Designing a minibinder for cobalamin adenosyltransferase

The target is cobalamin adenosyltransferase from Betaproteobacteria.

Target sequence: MTPLLFASLPLDSADTLASQAIHAAQQAGVAICVAVVDHAGHTLVAKRMPGAPLHSLDIALDKAFTAVSFGFPTGDWQARLAERPSLLRHGLNQRPRFIGFGGGLPVYHDGQRLGAIGVSGGSEAQDVAFAQAALSASGVV

Starting binder sequence: SNDDDAAGGGGGGTDEERREDNKKLLAFVKAVMAAQAAMRKGISLKEAEKILRALRKMANELKNKGNRDIALKMADDWFANWERRARR

Predicted starting complex, target first:
Amino acid sequence: MTPLLFASLPLDSADTLASQAIHAAQQAGVAICVAVVDHAGHTLVAKRMPGAPLHSLDIALDKAFTAVSFGFPTGDWQARLAERPSLLRHGLNQRPRFIGFGGGLPVYHDGQRLGAIGVSGGSEAQDVAFAQAALSASGVV
Amino acid sequence: SNDDDAAGGGGGGTDEERREDNKKLLAFVKAVMAAQAAMRKGISLKEAEKILRALRKMANELKNKGNRDIALKMADDWFANWERRARR
Repeated sequence: MTPLLFASLPLDSADTLASQAIHAAQQAGVAICVAVVDHAGHTLVAKRMPGAPLHSLDIALDKAFTAVSFGFPTGDWQARLAERPSLLRHGLNQRPRFIGFGGGLPVYHDGQRLGAIGVSGGSEAQDVAFAQAALSASGVV
Repeated sequence: SNDDDAAGGGGGGTDEERREDNKKLLAFVKAVMAAQAAMRKGISLKEAEKILRALRKMANELKNKGNRDIALKMADDWFANWERRARR
């Protein structure tokens, strides 16, 4: 029997990603929460800036969880669900931990899904921008 | 409108400016994501420089200084990432 091997985010990389998202938010004057999960959706890092809304930590965690689960940005759900039956839209939105709006991004390296980052606390556009800024600053393509 | 819902906006120019800036910021981030997809497929220096100029132009259209500063850094980081890949 040969076990499956999965590429995953190491803790040091996850910590760097979270810190880069916070740095971008600080430069914009916005208080956020950030979470980074591994390939299996396990939390590696969760950080809250003082002043971020209390709900933003769980939302950031759920954005990261949703992004790693489906493998695309959580902001893409608006377009994807617009073309789907009403029952599917309602069913997904009722699932615990599902987030169908922007701020969650999967982390890929050479086509492998290593994990995901989630950001909450600014506008939706800002949350997406801070998450993307973390990926760009860390050399993730 | 997504931006109006997120901002909880009222009427007036300040709310409209914030909503418009958020739309531009989201468009900028989508352009960065497209630029990353292009980088993964392989692009020349000439293509990368053209993309960088377009990203910086979009970033400079943002009116909020904080949003503009992080956008400009993202454009520059994207190009630095392209340079590192080109060396491999």

All structures and mutation effects here are computed predictions, not measurements.

Would the variant with A to F at binder position 7 be preferred over the baseline, our best design so far, for engaging the target?

Prediction: No, the baseline binds better. Position 7 lies in a loop near the binder's N-terminus, where neither residue makes lasting contact with the target. The binder settles somewhat differently, but the contacts do not explain the loss. We keep the starting design.

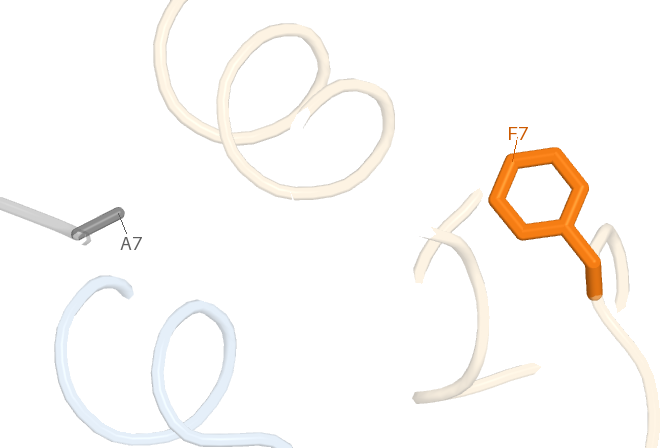
A to F at position 7, with the old binder overlaid on the new pose and no target residue in range; close-ups show the old side chain gray, the new one orange and target residues blue. In every panel, a dashed line is a polar contact in that particular model; the text follows the consensus of the predictions, so the two can differ.

Does M to L at position 33 improve binding to the target?

Prediction: No, it makes binding much worse. M33, in the binder's first helix, rests against the target's strand residue L105. Leucine loses that contact and only grazes the target's Q132. Both side chains are hydrophobic, but methionine is longer, unbranched and flexible, which probably lets it reach where leucine cannot.

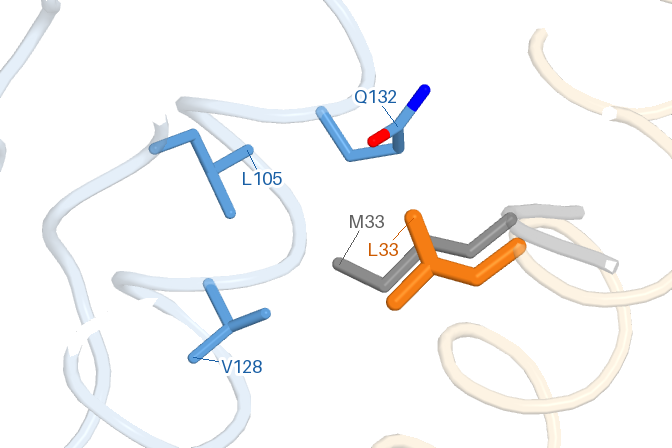
M to L at position 33, with target residues L105, V128 and Q132.

What do you think: does K to R at position 23 make the binder stick better?

Prediction: No, binding stays roughly where it was. Although position 23 is also in the first helix, neither residue engages the target consistently. The swap preserves the positive charge and seems to give the interface nothing new, so K23 stays.

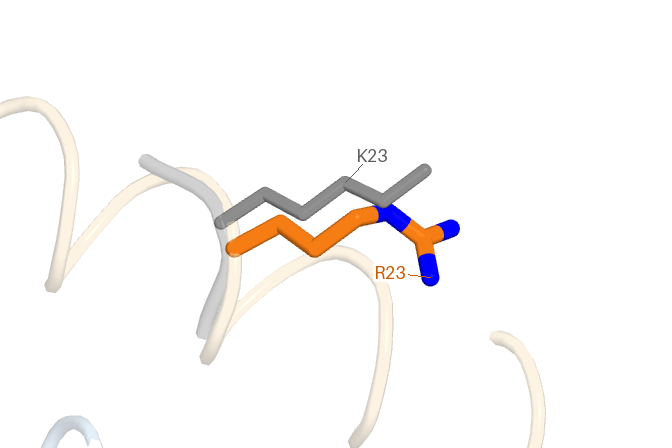
K to R at position 23, with no target residue close enough to draw.

Would L to F at position 25 leave the binder holding the target any differently from the baseline?

Prediction: Yes, far more weakly. From the first helix, L25 nestles against A125, Q126 and A129 on a target helix. With phenylalanine, the binder cannot be placed reliably, so there are no trustworthy new contacts to compare. A rigid aromatic ring may be too bulky where the small target alanines let the helices come close.

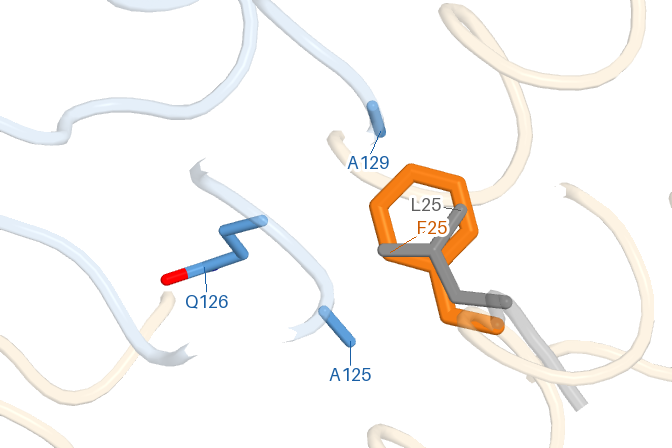
L to F at position 25, with target residues A125, Q126 and A129.

Does L to I at position 25 give this binder better affinity than the baseline has?

Prediction: No, much poorer affinity. Again the binder's placement is too uncertain to interpret. Isoleucine matches leucine in size, so bulk cannot be the whole story. It branches closer to the backbone and is somewhat less suited to a helix. Together, these variants suggest that the surface around target A125 and A129 needs leucine's particular shape, and we retain L25.

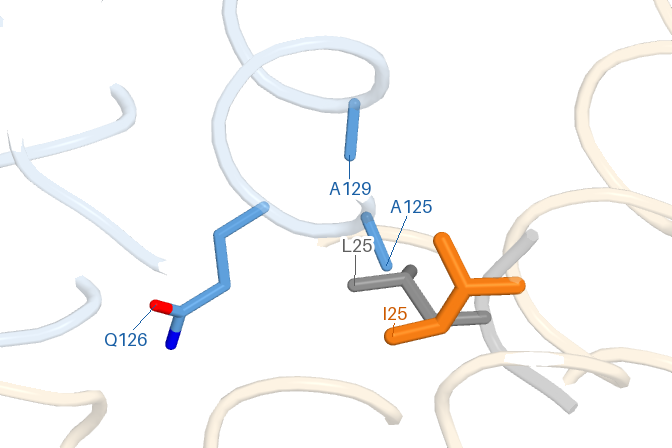
L to I at position 25, with target residues A125, Q126 and A129.

Would the variant with G to A at position 66 be preferred over the baseline?

Prediction: No, the baseline binds far better. G66, in the binder's third helix, just brushes the target's Q27 and A28. Alanine makes firmer contact with A28, but binder N67 loses its hydrogen bond to target Q126, and binder I70 parts from target A24. Alanine usually stabilizes a helix, yet here its methyl group may prop this helix away from the target. G66 stays.

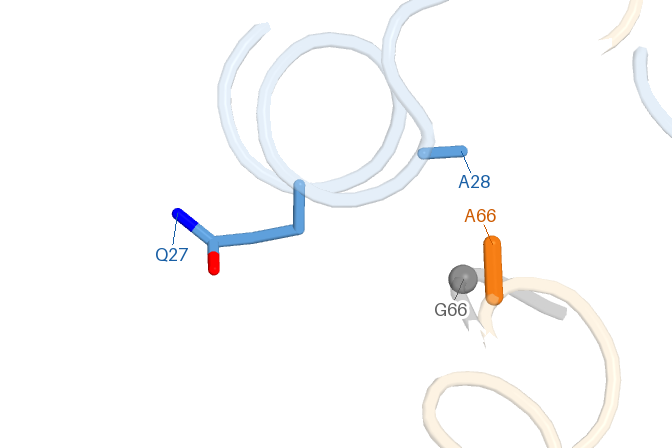
G to A at position 66, with target residues Q27 and A28.

Does R to N at position 40 improve binding?

Prediction: No, it is roughly neutral. R40, late in the first helix, lies against the target's terminal V141, which the shorter asparagine hardly reaches. Binder M39 also loses contact with V141, while binder Q36 gains it. Contacts with this end of the target appear able to rearrange at little cost. With no advantage to the change, R40 remains.

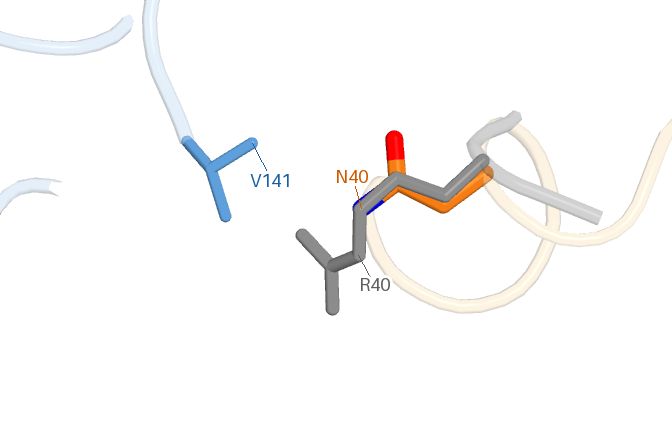
R to N at position 40, with target residue V141.

Would you say that N to D at position 22 makes the binder stick better?

Prediction: Yes, it improves binding. In the first helix, N22 hydrogen-bonds to the target's loop residue S123 and sits against A125. Aspartate does the same, so the contacts alone do not explain the gain. It has nearly the same shape but carries a negative charge, which could strengthen the bond to serine and suit the exposed backbone NH groups where the target's helix begins. The D22 variant becomes the baseline.

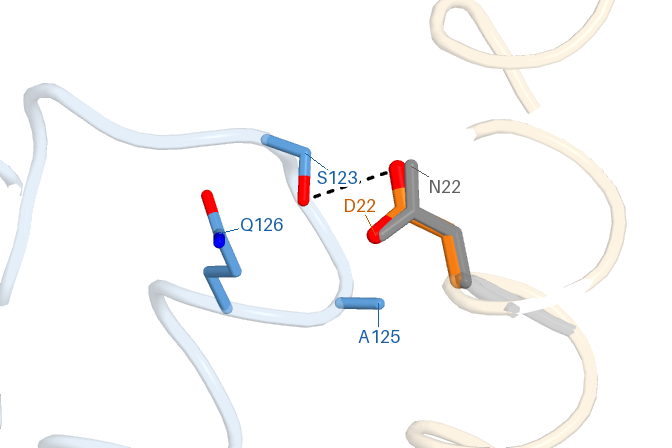
N to D at position 22, with target residues S123, A125 and Q126.

Would D to H at position 22 change how the binder holds the target?

Prediction: Yes, it binds far more weakly. Histidine preserves the hydrogen bond to target S123 and the contact with A125, and it also presses against S123 and Q126. Elsewhere, binder M33 picks up target P73, while binder I70 loses target A24. Touching more of the target is no guarantee of a better fit. The ring removes the negative charge and may crowd a site suited to a small polar group, so we keep D22.

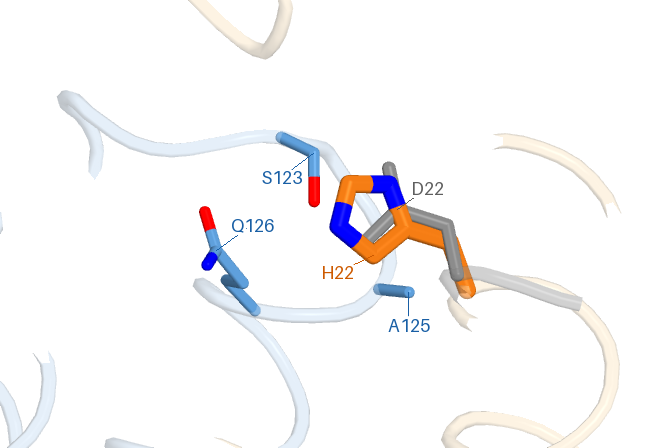
D to H at position 22, with target residues S123, A125 and Q126.

Does G to N at position 10 give better affinity than the baseline has?

Prediction: No, about equal affinity. Position 10 belongs to a glycine run in the binder's N-terminal loop, and neither residue stays in touch with the target. The new amide apparently finds no partner there, and G10 is retained.

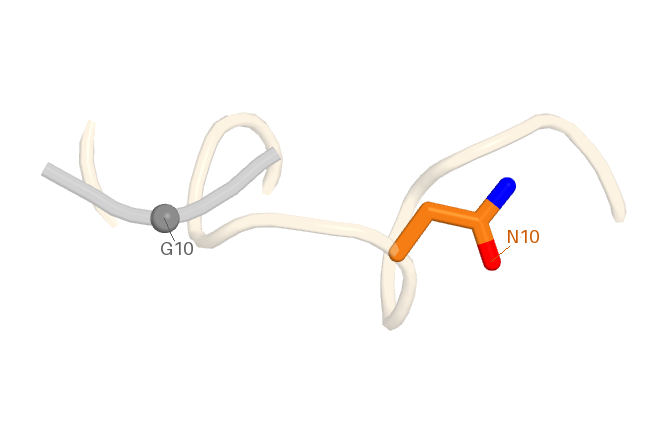
G to N at position 10, with the old binder overlaid on the new pose and no target residue in range.

Would A to F at position 7 be preferred now that the baseline carries D22?

Prediction: No; neither binds better. As before, neither alanine nor phenylalanine has a dependable partner on the target. The earlier penalty does not recur, which cautions against reading a specific clash into it. The ring helps in neither background, so A7 stays.

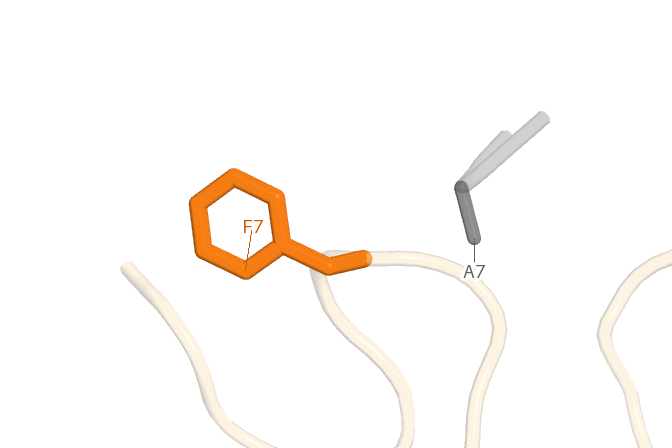
A to F at position 7 in the D22 binder, with no target residue close enough to draw.

Does D to M at position 3 improve binding?

Prediction: No, it is roughly neutral. D3, in the same loop, only skims the target's E124, and methionine forms no persistent contact. Separating like charges might sound useful, but this encounter is probably too glancing to matter. The baseline is unchanged.

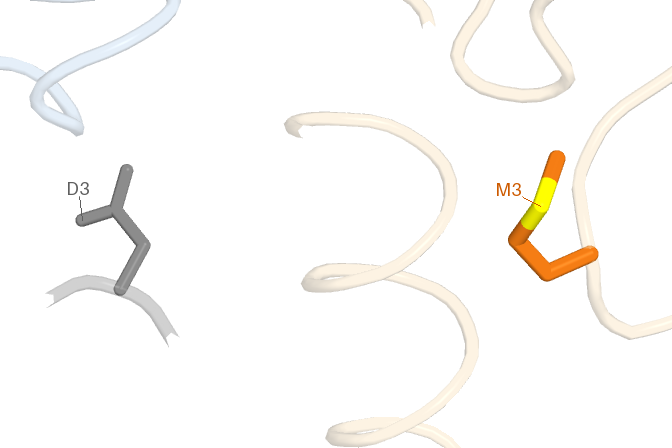
D to M at position 3, with the old binder overlaid on the new pose and no target residue in range.

In your view, does Q to D at position 36 make the binder stick better?

Prediction: Yes, it improves binding. In the baseline, Q36 of the first helix hydrogen-bonds to the backbone of target V140 and touches V141. Aspartate gives up the hydrogen bond but remains against V141. The binder adjusts its position, and N81 in its third helix now meets V141 too. The shorter side chain may let the target's tail settle better against both helices, although we cannot separate length from charge. We carry D36 forward alongside D22.

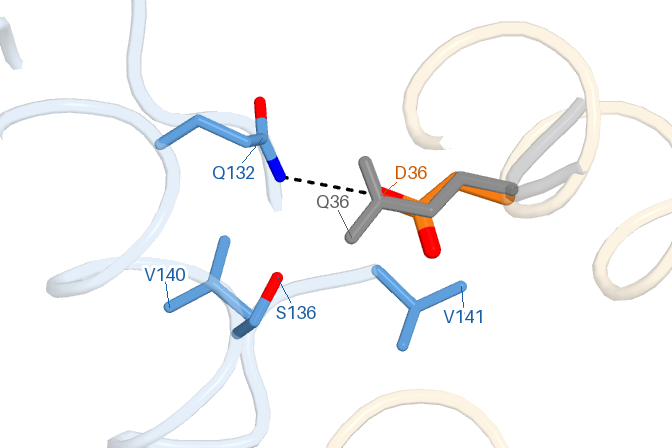
Q to D at position 36, with target residues Q132, S136, V140 and V141.

Would D to L at position 22 leave the binder holding the target any differently?

Prediction: Yes, far more weakly. Leucine's side chain cannot hydrogen-bond, and the links to target S123 and A125 both disappear. The binder adopts another arrangement, with L22 against A133, farther along the target helix. Considering asparagine, aspartate, histidine and leucine together, this site seems to need both compactness and polarity. D22 stays.

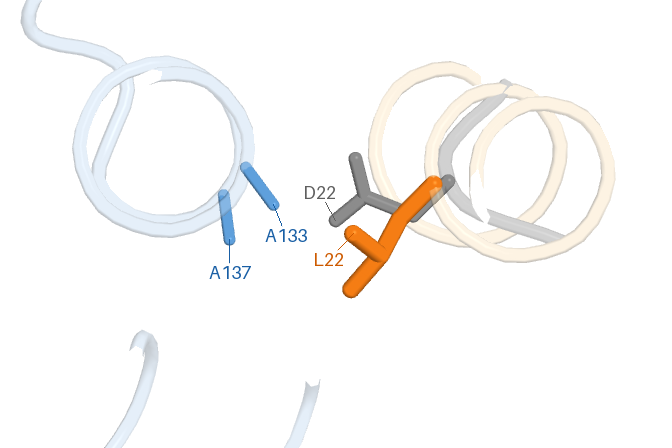
D to L at position 22, with the old binder overlaid on the new pose and target residues A133 and A137.

Does D to E at position 3 give better affinity than the baseline has?

Prediction: No, about equal affinity. In this baseline, D3 lightly brushes the target's I59, F101 and S120. The longer glutamate keeps the charge but holds no regular contact, and the binder moves somewhat. D3's changing neighbors from one baseline to another suggest a mobile loop that contributes little. We keep D3.

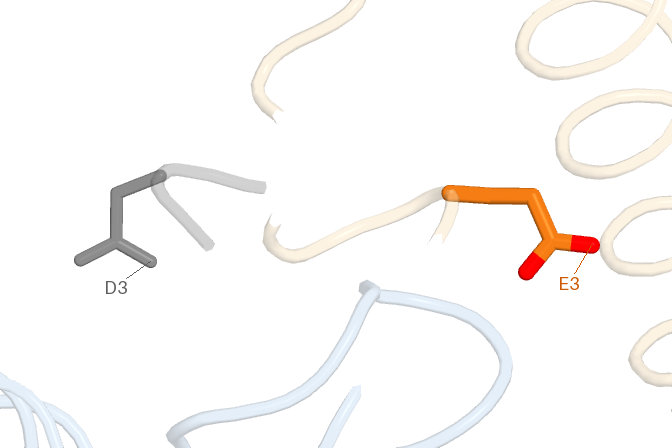
D to E at position 3, with the old binder overlaid on the new pose and no target residue in range.

Would the variant with D to N at position 5 be preferred over the baseline?

Prediction: No; neither binds better. D5, also in the N-terminal loop, makes marginal contact with target E124, while asparagine finds no stable partner. As with methionine at position 3, removing a negative charge near E124 brings no evident benefit, and D5 stays.

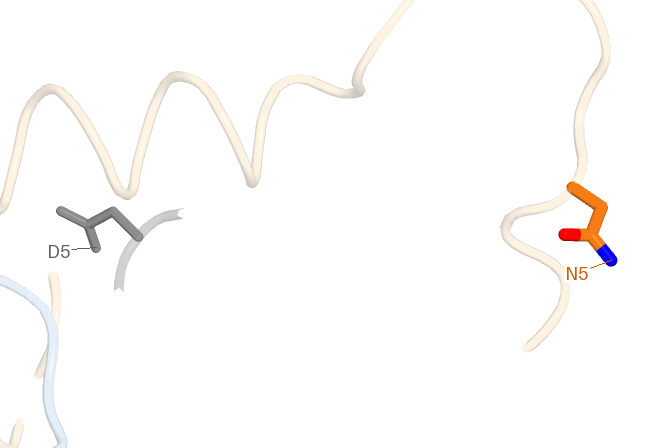
D to N at position 5, with the old binder overlaid on the new pose and no target residue in range.

The best design overall combines N to D at position 22 with Q to D at position 36. It is predicted to bind far better than the starting design, and its interface is modelled with confidence.

Final binder sequence: SNDDDAAGGGGGGTDEERREDDKKLLAFVKAVMAADAAMRKGISLKEAEKILRALRKMANELKNKGNRDIALKMADDWFANWERRARR

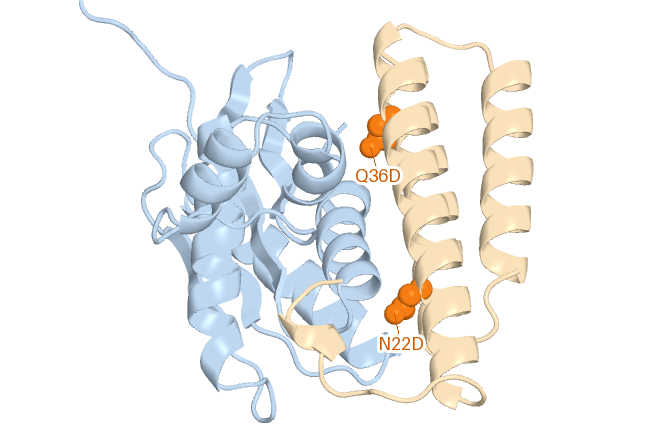
The whole final complex, with the target pale blue, the binder pale orange and the side chains that differ from the start as orange spheres.

So what does this target want from a binder? The predictions favor two helices laid along the target helix that includes A125 through A137. On the binder's first helix, they favor a compact polar residue at 22 for target S123, with aspartate the best tried. They also favor leucine at 25 against A125, Q126 and A129, methionine at 33 reaching L105, and aspartate over glutamine at 36 beside V141. Binder L26, V29 and V32 add hydrophobic contact around target V128, A129 and Q132, though no variant tests them.

On the third helix, the predictions favor glycine at 66, which appears to leave room for binder N67 to hydrogen-bond to target Q126 and for I70 to meet A24 and F130. Binder M74, D77 and N81, also untested, continue the interface toward the target's tail.

The predictions argue against a ring or a hydrophobic residue at 22, a methyl group at 66, and seemingly conservative hydrophobic swaps at 25 and 33. The mutations tried at 23, at 40 and in the N-terminal loop bring no predicted gain.